Side-chain swaps in a nanobody modelled against a SnoaL-like protein

The starting design is a 122-residue nanobody directed at a SnoaL-like protein from Roseateles.

Target: MMKPISQTDRHVEVVQRYLSRLEASDVEAITALFSPKAKIYSPFLGWMDPRPFFIKVREASGQSRIETLDILVSAHGGPRAIAYFIYHWQLKDGGDVHFNCVDVFDFDADGLIDCMTIMYDTHPVRAQVGSKYG

Starting nanobody: QVQLVESGGGSAQPGGSLRLSCAVSGSISNIIALGWFRQAPGKQRELVARIFSFFGPTNYADSVKGRFTISRDNGWNTVYLQSNSLKPEDSAVYYCNVLQLGAGGAGSDSYWGQGTQVTVSS

Folding the sequences together gives this model.
Amino acid sequence: MMKPISQTDRHVEVVQRYLSRLEASDVEAITALFSPKAKIYSPFLGWMDPRPFFIKVREASGQSRIETLDILVSAHGGPRAIAYFIYHWQLKDGGDVHFNCVDVFDFDADGLIDCMTIMYDTHPVRAQVGSKYG
Amino acid sequence: QVQLVESGGGSAQPGGSLRLSCAVSGSISNIIALGWFRQAPGKQRELVARIFSFFGPTNYADSVKGRFTISRDNGWNTVYLQSNSLKPEDSAVYYCNVLQLGAGGAGSDSYWGQGTQVTVSS
Repeated sequence: MMKPISQTDRHVEVVQRYLSRLEASDVEAITALFSPKAKIYSPFLGWMDPRPFFIKVREASGQSRIETLDILVSAHGGPRAIAYFIYHWQLKDGGDVHFNCVDVFDFDADGLIDCMTIMYDTHPVRAQVGSKYG
Repeated sequence: QVQLVESGGGSAQPGGSLRLSCAVSGSISNIIALGWFRQAPGKQRELVARIFSFFGPTNYADSVKGRFTISRDNGWNTVYLQSNSLKPEDSAVYYCNVLQLGAGGAGSDSYWGQGTQVTVSS
């Protein structure tokens, strides 16, 4: 029996589509999930518009794969979700890189992403420690 | 449009350390990656370490893992290579490199500094 889709269920579905479209490197399809006024925060680049940001991702990566670890929602029921995943890049120069990502999504009233905050560990020691424990 | 000036090279004893710096000027909004390559006499230029701008993965050559650390300042105007536990085989000219998104968002362009010599005595 199909139940009406809740706002939280819609946010989870948007994050699932984001991860699928990110894996495909489909800049237009990814950008369609974002509101026209949306911004992305990257610790390195600062605030970016979605389309230029995802063009950079496509140009840096070759074939990629997304390993979803979890999708989390706000305990307060607010318009926020979190994607926790491993991003696997096959670099255009033949190397392989993978890294854990946490993206925080804030949604507008229409269910579009109006802010995505990227969180990652920039400390080289943490990358080494991850290999030690992984 | 991007200009790169390396500094911090010099001589070291085996087991010593050097800190290389690269001053980056120009538009950093189009940068895909920042890093260091090196070239010893008679050898091809090889990657040492680089940082990608958007998700932040670092990429190290196997020969320097655990000994070298790449980092940058908050303004992204300076990129550093902390080179510890130096060995004679680390002797090379070290080049700063920027990989930048090409005009109109198509392709990528690579920019190089003039290089700084690192010499580790035997």

Residues are numbered sequentially along each chain, without an antibody numbering scheme. The binder's CDR2 sets Phe52, Phe54 and Phe55 against a largely hydrophobic target surface, while its Arg50 forms a salt bridge with target Asp93. CDR1 and CDR3 meet the target helix around Lys56 and Glu59, and framework Trp76 rests on target Phe44. All structures and binding effects here are computed and would need experimental confirmation. Each mutant is built on, and compared with, the best design so far, called the reference.

(1) With Leu34→Ile installed, the binder is predicted to be about equivalent. The CDR1 leucine lies against target Phe44, whereas its β-branched isomer finds no lasting partner. That contact seems dispensable, and the reference is unchanged.

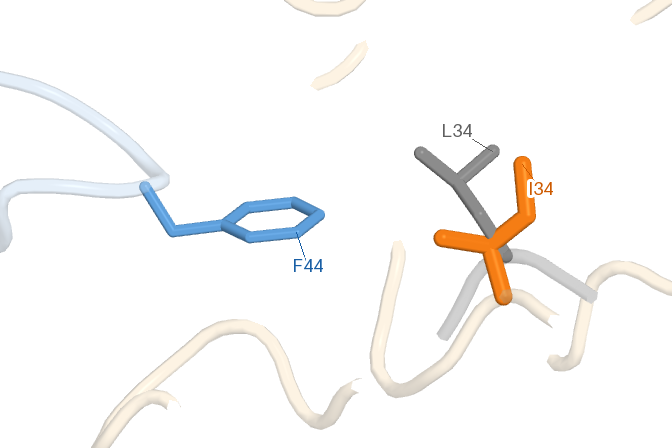
Leu34→Ile beside target Phe44, with the old side chain gray, the new one orange and target residues blue. Only one of the repeated predictions is pictured each time, with dashes for its possible hydrogen bonds; the text counts only contacts that most of the models share.

(2) Leu101→Ile appears neutral for predicted binding. This CDR3 position keeps target Glu59 and trades target Ile55 for Lys56, suggesting that either aliphatic shape can lie along the helix. Leucine stays.

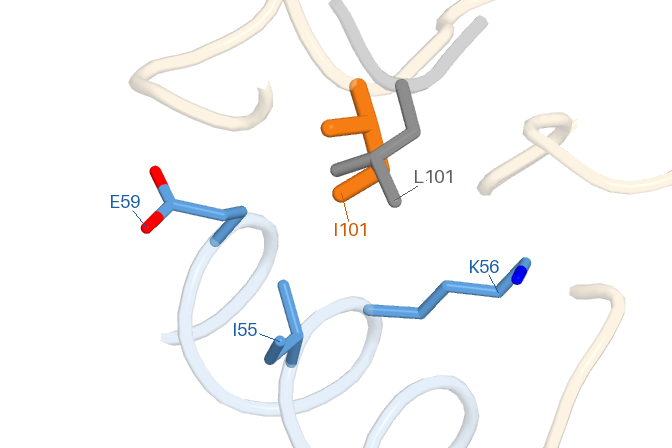
Leu101→Ile with target Ile55, Lys56 and Glu59.

(3) Against the reference, Phe54→Tyr/Leu101→Trp is predicted to be weaker. Binder Phe54 normally nestles among target Phe53, Lys56, Val57, Ala60 and Trp89, with Leu101 on the helix. The mutant cannot be placed reliably. Either enlargement might crowd the interface, but their effects cannot be separated.

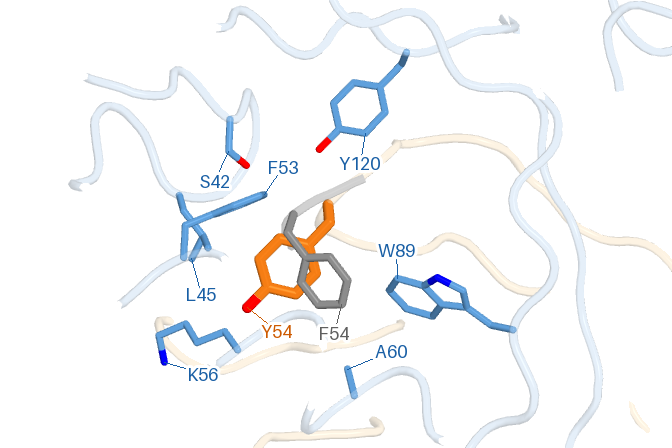
Phe54→Tyr amid target residues including Phe53, Lys56 and Trp89.

(4) For Phe55→Val, the computed verdict is a gain. The CDR2 phenylalanine reaches target Phe53, Val57, Tyr87, Phe99, Cys101 and Ile118; valine meets only Trp89 and Phe99. The pose shifts, and binder Ile31 gains a backbone hydrogen bond to target Lys56, while binder Ser53 loses its bond to Ser42 and its contact with Leu45. Perhaps the ring fits its pocket imperfectly despite touching so much of it. This mutant becomes the reference.

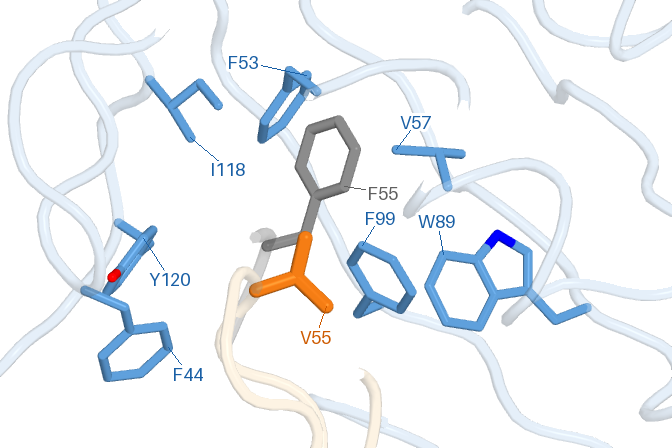
Phe55→Val with target residues including Phe53, Trp89 and Phe99.

(5) With Ile32→Glu/Phe54→Arg in place, the modelled binder falls far below the reference, and its pose is uncertain. CDR1 Ile32 ordinarily touches target Glu59 and Ala60, so glutamate could meet repulsion. Arginine would bring charge into the hydrophobic surroundings of binder Phe54. Either could account for the loss.

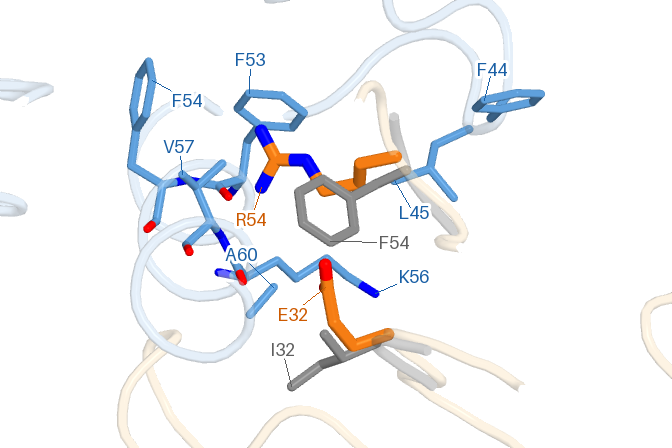
Ile32→Glu/Phe54→Arg laid onto the earlier design's pose, near target residues including Phe53, Lys56 and Ala60.

(6) With Gly56→Val/Ser108→Ile installed, the binder is expected to prove far inferior, and no dependable pose emerges. CDR2 Gly56 only grazes target Phe44, but may allow a backbone turn that valine resists. Isoleucine also lacks the hydroxyl with which CDR3 Ser108 hydrogen-bonds to target Glu59. Neither explanation is tested alone.

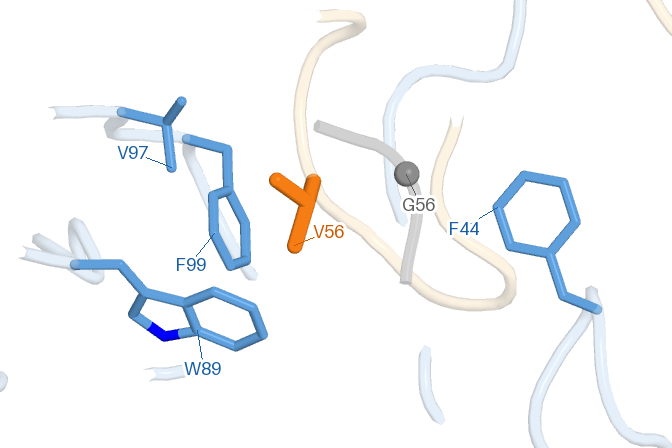
Gly56→Val with target Phe44, Trp89, Val97 and Phe99.

(7) Gly107→Val/Ser108→Thr appears to compromise predicted binding. Valine loses the glycine's marginal contact with target Glu59, and threonine still touches Glu59 but lacks the serine's hydrogen bond. Adjacent β-branched residues may restrict CDR3 enough to misalign the hydroxyl.

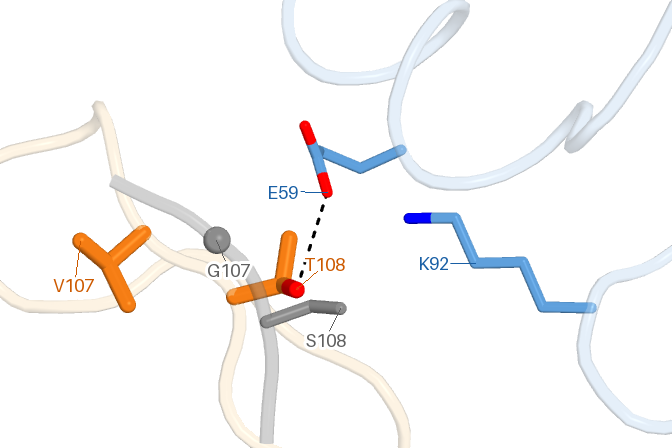
Gly107→Val/Ser108→Thr with target Glu59 and Lys92.

(8) Relative to the reference, Ile32→Phe/Phe52→Ile is computed to be much weaker, with no trustworthy placement. Binder Phe52 ordinarily spans target Ala60, Trp89 and Leu91. The pair removes that ring and adds another where binder Ile32 meets the helix, so lost packing and crowding are both plausible.

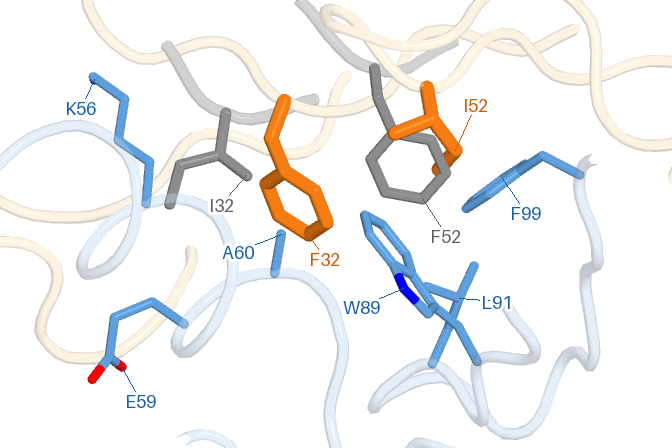
Ile32→Phe/Phe52→Ile with target residues including Ala60, Trp89 and Leu91.

(9) The predicted verdict on Val55→Tyr/Ser110→Gln is a gain. Where valine meets only target Trp89 and Phe99, tyrosine contacts Phe53, Tyr87, Phe99, Cys101 and Ile118 and hydrogen-bonds to Asp103. The pose shifts, bringing binder Ser53 onto target Leu45 and binder Pro57 onto Trp89. CDR3 position 110 has no steady partner before or after, making tyrosine the likelier cause, though it is not isolated. A pocket containing a carboxylate may reward a ring only when it carries a donor, which would explain why phenylalanine trails valine. Both swaps enter the reference.

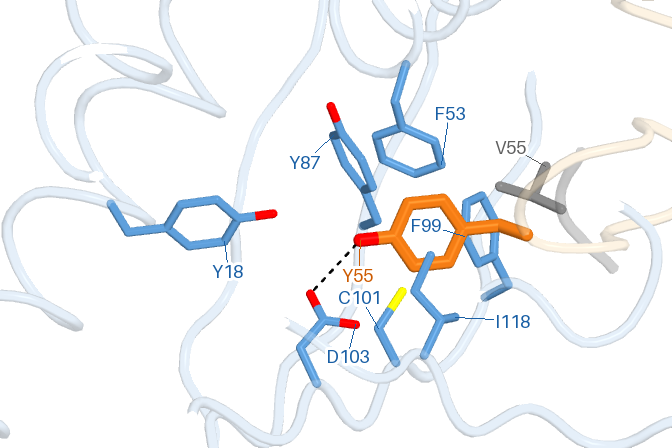
Val55→Tyr among target residues including Tyr87, Phe99 and Asp103.

(10) With Gly105→Asn in place, the modelled binder roughly matches the reference. The CDR3 glycine merely brushes target Ile55, whereas asparagine rests on both Pro52 and Ile55. Binder Leu34 and Ser53 also pick up target Phe44. These added contacts bring no evident benefit, and glycine is retained.

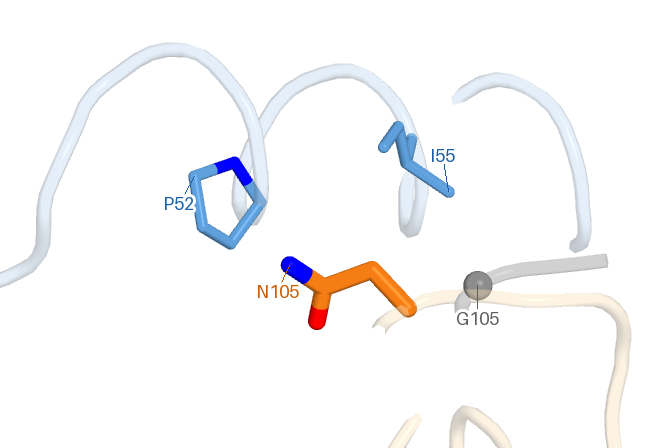
Gly105→Asn with target Pro52 and Ile55.

(11) With Ile32→Val/Ser108→Lys installed, the binder is predicted to be inferior. The shorter valine keeps target Ala60 but loses Lys56. Lysine replaces a serine that now scarcely reaches target Glu59, and its positive charge lands near target Lys92. Reduced packing and repulsion could both contribute.

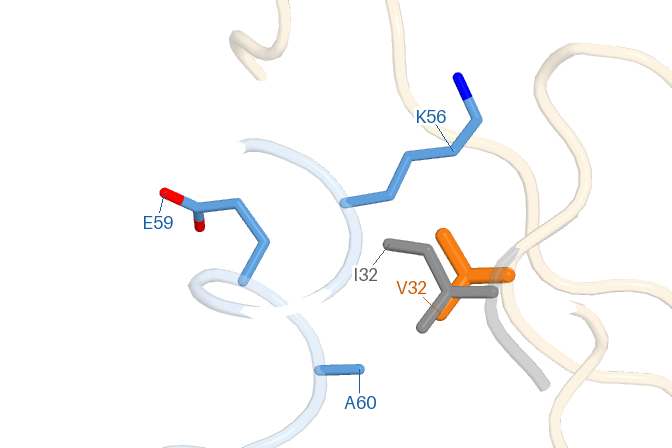
Ile32→Val with target Lys56, Glu59 and Ala60.

(12) Arg50→Asn appears to weaken computed binding. The short, neutral amide gives up the salt bridge to target Asp93 and only skims Leu91. Binder Phe52 and Pro57 also lose target Leu91 and Trp89, respectively. Although binder Ser108 regains its bond to Glu59, this does not compensate, suggesting that arginine helps seat CDR2.

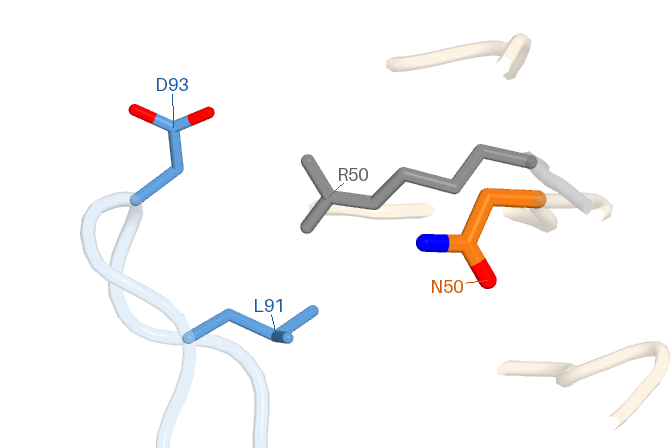
Arg50→Asn with target Leu91 and Asp93.

(13) Compared with the reference, Phe52→Ile is predicted to be much weaker, and its pose is unresolved. This swap is thus damaging even without the accompanying change of mutant 8. Hydrophobicity alone seems insufficient; a broad, flat ring is probably needed to bridge target Ala60, Trp89 and Leu91.

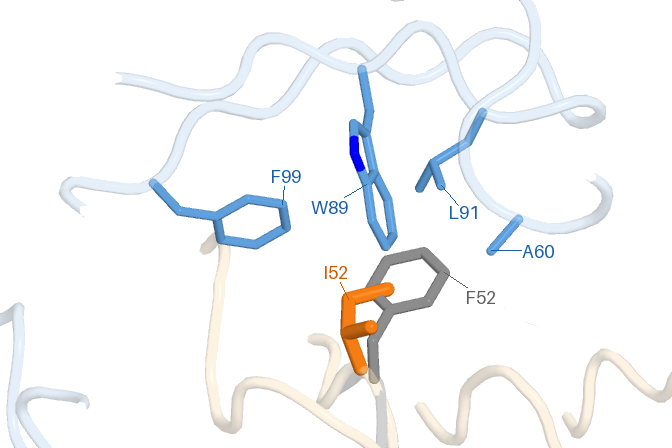
Phe52→Ile with target Ala60, Trp89, Leu91 and Phe99.

(14) For Tyr55→Val/Ser108→Asp, the computed verdict is a large loss. Valine retreats to target Trp89 and Phe99, abandoning the deeper contacts and the Asp103 hydrogen bond. Aspartate forms a salt bridge with target Lys92 but also approaches the like-charged Glu59. With opposite target charges flanking binder position 108, either sign may meet repulsion, although the loss of tyrosine confounds this reading.

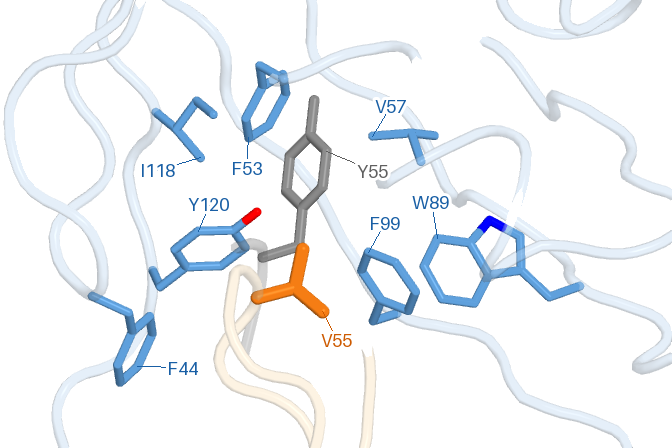
Tyr55→Val with target residues including Trp89, Phe99 and Ile118.

(15) With Phe54→Ile/Gly107→Lys in place, the binder is predicted to outperform the reference. Isoleucine keeps target Phe53, Lys56, Val57 and Trp89, but drops Ala60 and the backbone bond to Ser42. Lysine, like glycine, hardly touches target Glu59, while binder Ser108 recovers its hydrogen bond there. A compact hydrophobe may fit more easily, or lysine may draw CDR3 toward the acid; the contacts do not decide between these. Both swaps are kept.

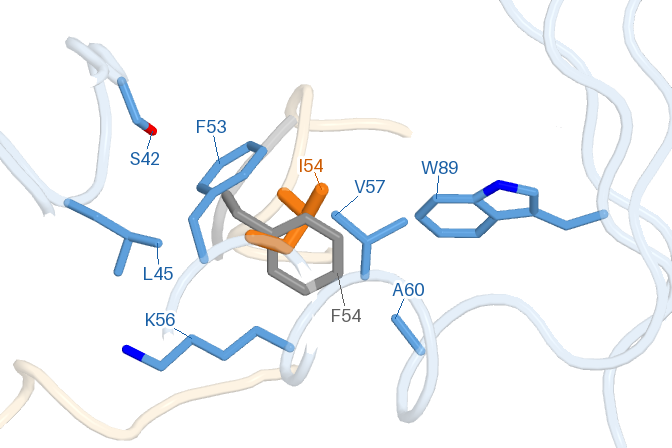
Phe54→Ile among target residues including Phe53, Lys56, Val57 and Trp89.

Mutant 15 is the best design overall, with a confidently modelled interface and far better predicted binding than the start. It differs from the start by Phe54→Ile/Phe55→Tyr/Gly107→Lys/Ser110→Gln.

Final nanobody: QVQLVESGGGSAQPGGSLRLSCAVSGSISNIIALGWFRQAPGKQRELVARIFSIYGPTNYADSVKGRFTISRDNGWNTVYLQSNSLKPEDSAVYYCNVLQLGAGGAKSDQYWGQGTQVTVSS

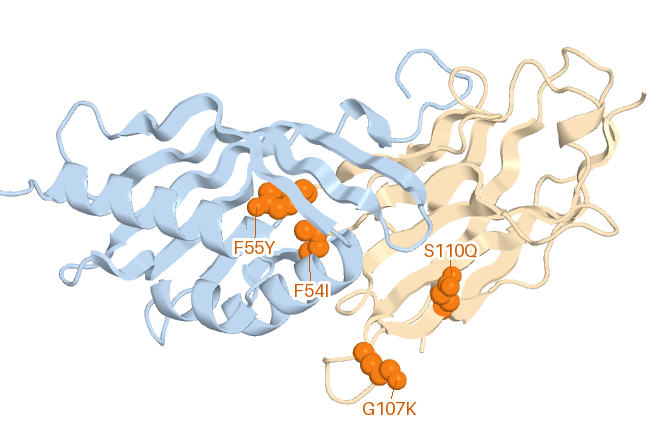
The final complex, with the target pale blue, the binder pale orange and side chains that differ from the start as orange spheres.

Against this target, the predictions favor an interface carried by CDR2. Binder position 50 suits a long cation that reaches target Asp93, and position 52 an aromatic ring across Trp89 and Leu91. From paired swaps, they also favor a compact hydrophobe at 54 and a tyrosine at 55 that can hydrogen-bond to target Asp103. Along the target helix, the best model retains Ile32 and a small hydroxyl, Ser108, beside target Glu59. Binder positions 34, 101 and 105 tolerate modest changes.

The predictions argue most directly against removing the charge at 50 or the ring at 52. More tentatively, since these swaps come only in pairs, they disfavor tyrosine or arginine at 54, β-branching at 56 and 107, replacement of Ile32, and charge or branching at 108.